# Designing a nanobody against phospholipase A2

Target, a phospholipase A2 from Archelosauria: MKQLPGISLLFLCWLPSTCSNLIQFADMLKHMTGKLALLNYNDYGCYCGLGGSKQPLDETDWCCHTHDCCYGKMSALGCHPKLGSYRYSIQSGSIACSSTTTCEKLTCECDKAAAMCFQRAARTYHKKYLYYPNFLCKGSSPPC

Starting binder, a 112-residue nanobody (VHH): EVQLVESGGGLVQAGGSLRLSCVASGIDISDDSLAWYRQPPGNERDWVATIVDDSTYYADSVKGRFTVSRDNAKNTLYLQMNSLEPEDTATYYCWDHDSDIWGQGTLVTVSS

Numbering is sequential along each chain, not by an antibody scheme. The site includes the target's Q55–D58 loop, helix residues E59, W62 and T124, and the C-terminal loop from K138 to P143. At the start, the binder's CDR2 lies along D58, E59 and W62 and reaches R123 and T124. CDR3 meets Q55, L57, K138 and G139, while framework residues Y37 and W47 cover the target's tail.

Every structure here is computed, and every gain, loss or tie is a calculated estimate rather than a measurement. Mutations are always in the binder, and each candidate is built on and compared with the working design, the best so far.

## CDR2 around E59

With D53N, predicted affinity increases over the starting design. The binder's D53 holds a negative charge close to the target's E59. Asparagine is about the same size but neutral: it still rests against E59 and T124, and now hydrogen-bonds to E59. Relief of the repulsion probably explains the gain, which comes even though the binder's Y37 loses one hydrogen bond to S140. D53N enters the working design.

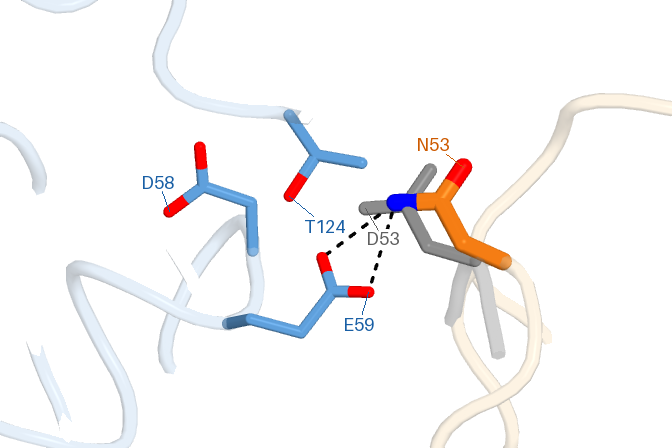
D53N beside target D58, E59 and T124, with the old side chain gray, the new one orange and target residues blue. Only one of the repeated predictions is pictured each time, with dashes for its possible hydrogen bonds; only those that persist from model to model count as bonds in the text.

The computed affinity conferred by S33P/S55G exceeds that of the working design. In CDR1, S33 only grazes the target's L57, whereas the nonpolar proline ring packs against it. In CDR2, S55 hydrogen-bonds to E59 and lies against it, while glycine bonds through its backbone. The binder also gains a D54 backbone bond to E59 and a V52 contact with L57, and recovers the Y37 bond, though H97 leaves Q55. Either mutation could be responsible, and both are carried forward.

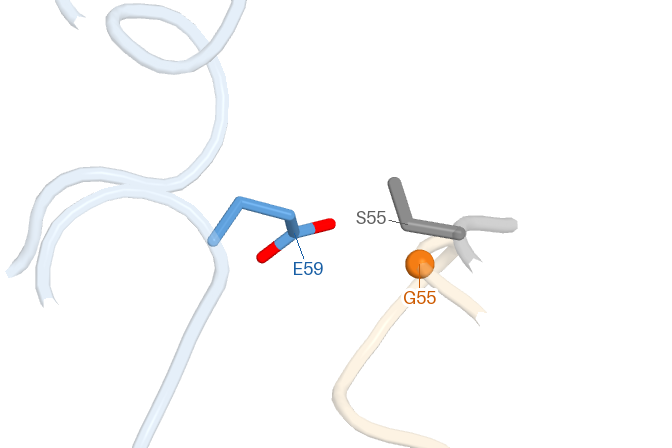
S55G next to target E59.

Under D54Y/Y57W, interaction with the target is predicted to be disfavoured. The binder's D54 sits near the like-charged E59 but forms a salt bridge with R123. Tyrosine keeps the backbone bond to E59 and trades the bridge for packing on R123 and T124. W57 rests on the target's W62, as Y57 does, and also reaches E59. However, binder P33 and V52 lose L57, and G55 loses its bond to E59. The larger rings may displace the loops, and the pair is dropped.

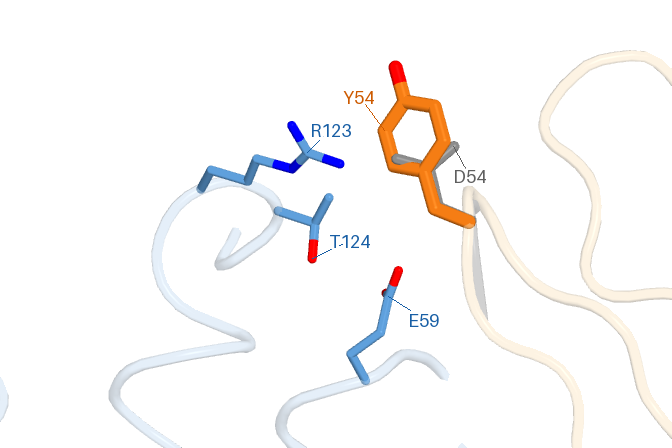
D54Y with target E59, R123 and T124.

## The contacts around L57 and D58

Predicted binding with V52K/D54E worsens sharply. The binder's V52 fits against target L57 and D58, and D54 pairs with R123. Lysine might seem a good partner for D58, and glutamate keeps the charge at 54, but both side chains are longer. No reliable bound structure emerges, so contacts cannot show which is at fault.

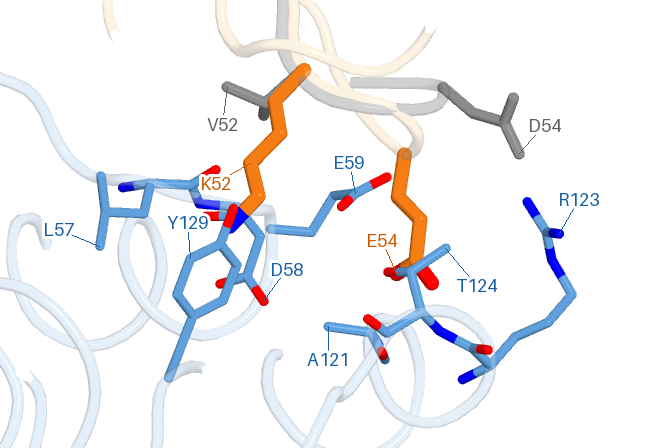
V52K/D54E laid onto the earlier design's pose, near target L57, D58, E59 and R123.

With V52I alone, predicted affinity falls far below that of the working design. Isoleucine adds just one carbon to the valine that touches L57 and D58, yet the model can no longer place the binder with confidence. This suggests very little spare room at position 52.

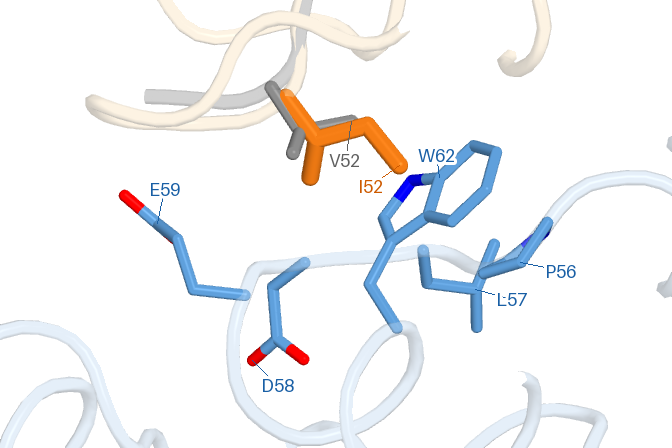
V52I laid onto the earlier design's pose, among target L57, D58, E59 and W62.

The modelled affinity conferred by V52I/H97Q trails that of the working design by a wide margin. I52 keeps D58 but loses L57. In CDR3, H97 packs against target L57 and K138 and hydrogen-bonds to the backbone of L136 and K138. Glutamine instead touches Q55 and bonds to the P56 backbone. Binder Y37 gains a bond to Q55, but P33 loses L57 and N53 its packing on E59. Since V52I is costly alone, the effect of H97Q is unclear.

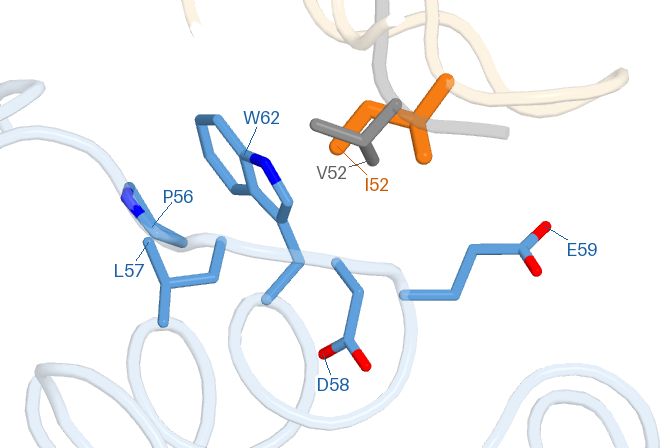
V52I with target P56, L57, D58, E59 and W62.

Under H97F, the interaction is expected to be strongly disfavoured. Phenylalanine keeps a flat ring, but it is larger and lacks histidine's nitrogens, so it cannot hydrogen-bond to the target backbone at L136 and K138. No dependable pose is found. Those bonds may be what secures CDR3, although the extra bulk could also matter.

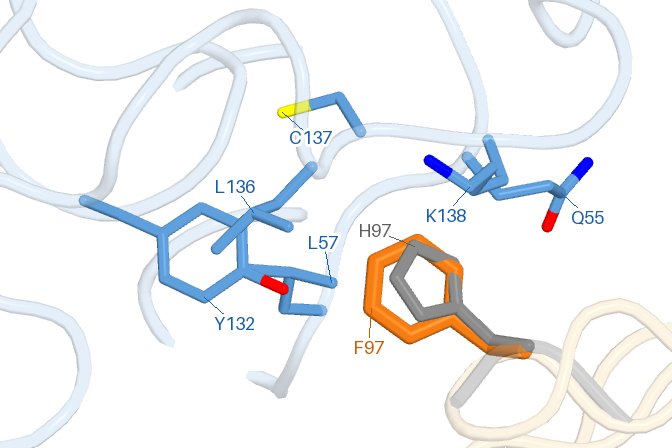
H97F laid onto the earlier design's pose, near target L57, L136 and K138.

## CDR2 and CDR1, from L57 to T124

Computed binding with N53Q/G55S worsens. The longer glutamine keeps target T124 but gives up asparagine's hydrogen bond and packing with E59. Serine restores its own contacts with E59 in place of glycine's backbone bond, while the binder loses the D54 backbone bond to E59 and the P33 contact with L57. The two effects cannot be separated, and the working design keeps N53 and G55.

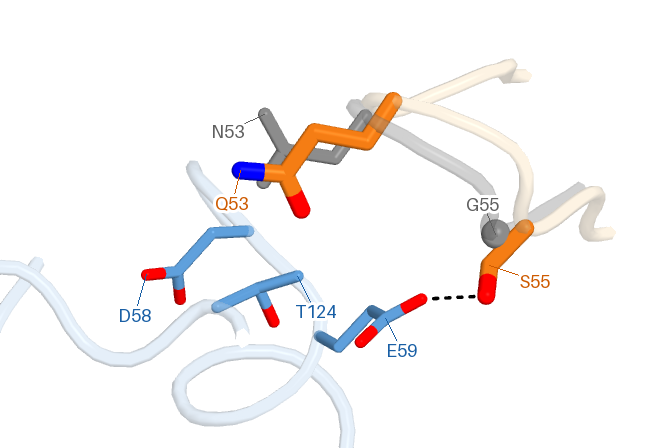
N53Q/G55S with target D58, E59 and T124.

With V52Y, predicted affinity decreases steeply. A large aromatic ring replaces the small valine against target L57 and D58, and no convincing complex results. As with isoleucine, crowding is the likely cause.

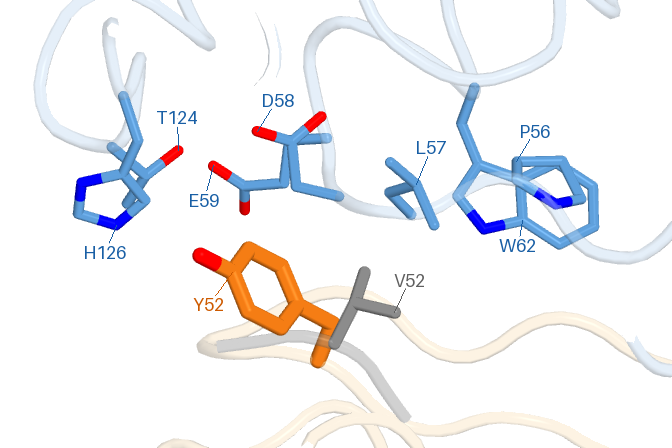
V52Y among target L57, D58, E59 and W62.

The expected affinity conferred by P33Q/V52I falls well short of the working design's. The pair replaces two compact residues that touch the target's L57, one with a flexible polar chain, and the pose becomes uncertain. V52I alone does the same, so this says little about position 33.

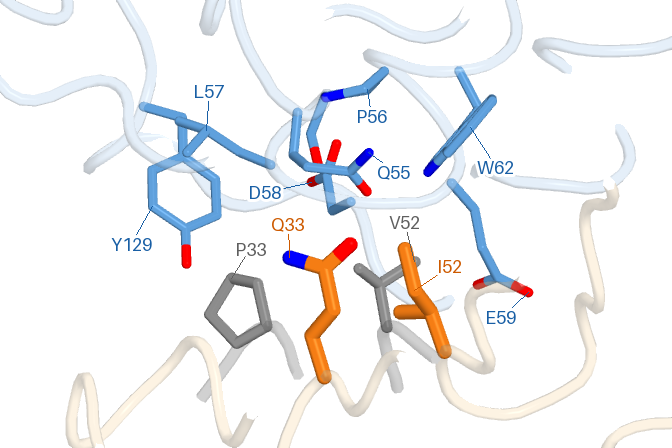
P33Q/V52I near target Q55, L57, D58 and W62.

Under N53Y/D54G, interaction with the target is predicted to be favoured. Y53 packs on T124 but lacks asparagine's contacts with E59. G54 only brushes E59 and T124, giving up the R123 salt bridge and the backbone bond to E59. The binder's G55 also loses its bond to E59, while Y37 gains one to Q55.

The mostly lost contacts do not readily explain the gain. Glycine removes a negative charge near E59 without the bulk of the earlier tyrosine at 54, which may let the loop settle. Both mutations join the working design.

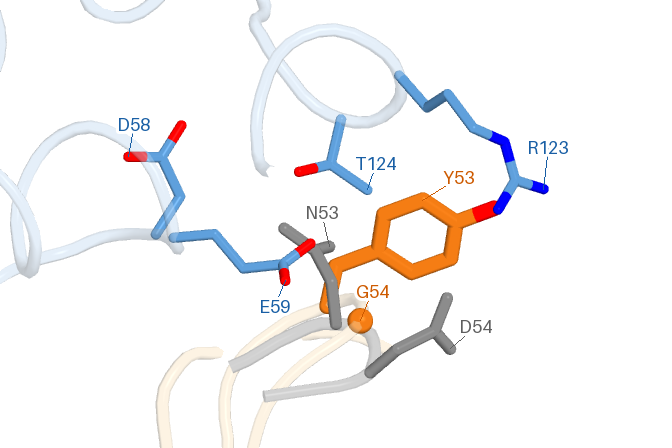
N53Y/D54G with target D58, E59, R123 and T124.

## CDR3 at K138 and the edge of CDR2

Modelled binding with G54D/H97G worsens greatly. D54 regains the salt bridge to target R123, and G55 its backbone bond to E59. Glycine at 97, however, makes no lasting contact where histidine holds L57, L136 and K138, and binder P33 and V52 both come away from L57. Losing histidine is a plausible cause, but the restored aspartate may contribute.

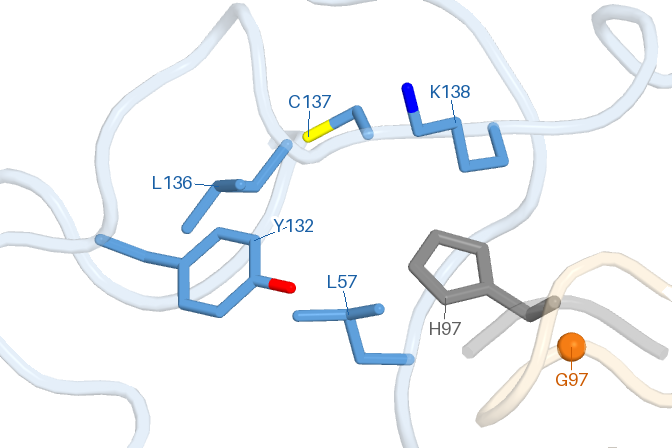
H97G near target L57, L136 and K138.

With Y53S, predicted affinity roughly matches that of the working design. Tyrosine packs against target T124, whereas serine only skims T124 and E59, and the binder's V52 picks up W62. The ring therefore appears dispensable, hinting that the earlier gain owes more to D54G. The working design retains Y53.

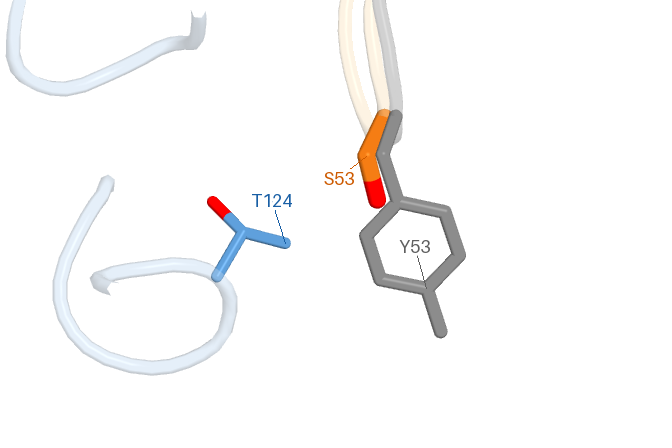
Y53S beside target T124.

The computed affinity conferred by H97E/D100E lags far behind that of the working design. Binder H97 and D100 both lie against the target's K138, so glutamates might seem suitable. But glutamate has no ring to pack on L57 and, when charged, cannot donate hydrogen bonds to backbone carbonyls. No trustworthy pose is obtained, and the role of D100E remains unknown.

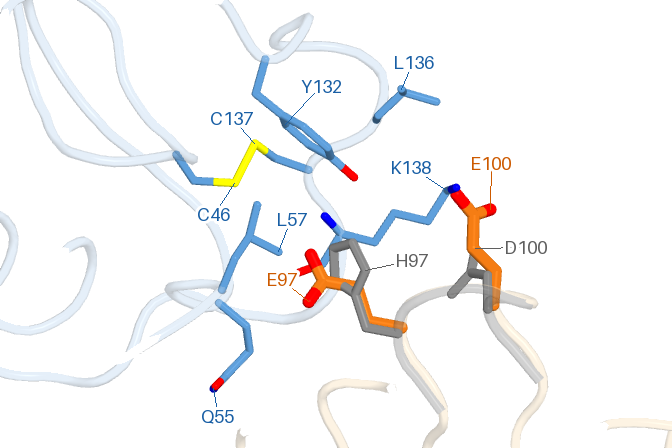
H97E/D100E laid onto the earlier design's pose, near target L57, L136 and K138.

Under Y57Q/D98T, the interaction is predicted to be heavily disfavoured. Q57 still touches the target's W62, but without tyrosine's aromatic face. D98 makes a glancing contact with K138, while threonine makes no stable one, and the adjacent H97 loses its bond to the K138 backbone. Poorer packing on W62 or a disturbed CDR3 could each account for the loss, and neither mutation is kept.

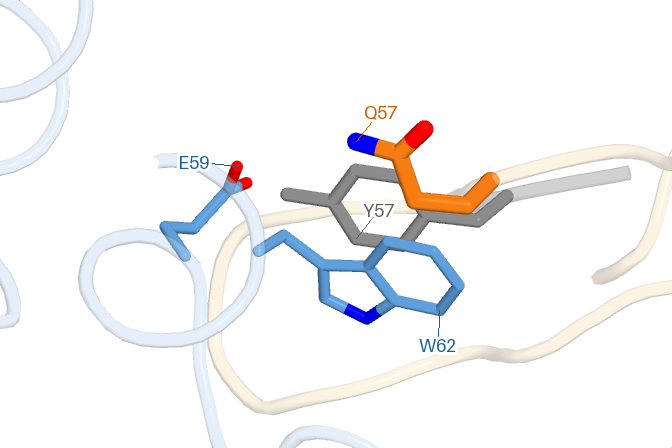
Y57Q with target E59 and W62.

## The complete interface

The best design overall carries S33P/D53Y/D54G/S55G. It is predicted to bind far better than the starting nanobody, and its interface is modelled with confidence.

Final binder: EVQLVESGGGLVQAGGSLRLSCVASGIDISDDPLAWYRQPPGNERDWVATIVYGGTYYADSVKGRFTVSRDNAKNTLYLQMNSLEPEDTATYYCWDHDSDIWGQGTLVTVSS

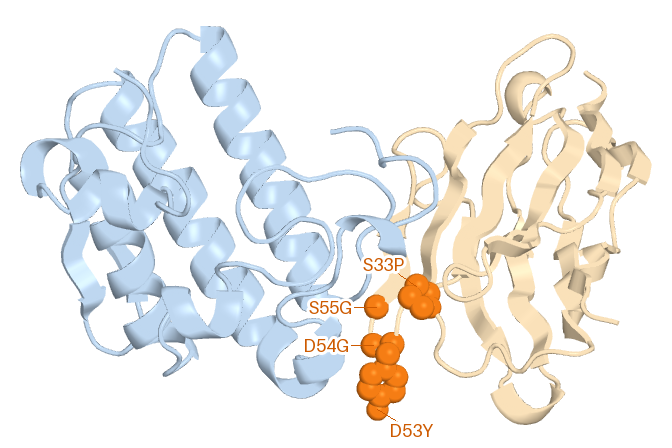
The final complex, with the target pale blue, the binder pale orange and side chains that differ from the start as orange spheres.

The predictions favour compact packing around the target's L57, supplied by binder P33, V52 and H97. Valine suits position 52, where every larger residue tried comes with a large predicted loss. The same is true of every replacement for H97, whose ring both packs and hydrogen-bonds to the target backbone at L136 and K138. Only V52I, V52Y and H97F show these losses in isolation.

Aromatic binder residues carry much of the rest. W47 covers target W62, P142 and P143, Y57 also rests on W62, and W95 lies on Q55, K138 and G139, with D100 beside K138. Y37 and T50 hydrogen-bond to Q55, and Y37 to S140 as well. Y37, W47, T50 and W95 are never varied, so their importance is inferred from contacts alone.

Near the target's E59, the predictions favour an uncharged CDR2 tip, with tyrosine or serine at 53 and glycines at 54 and 55. They argue against acidic side chains there, even one that pairs with R123, against extra bulk at 52, and against giving up the histidine at 97.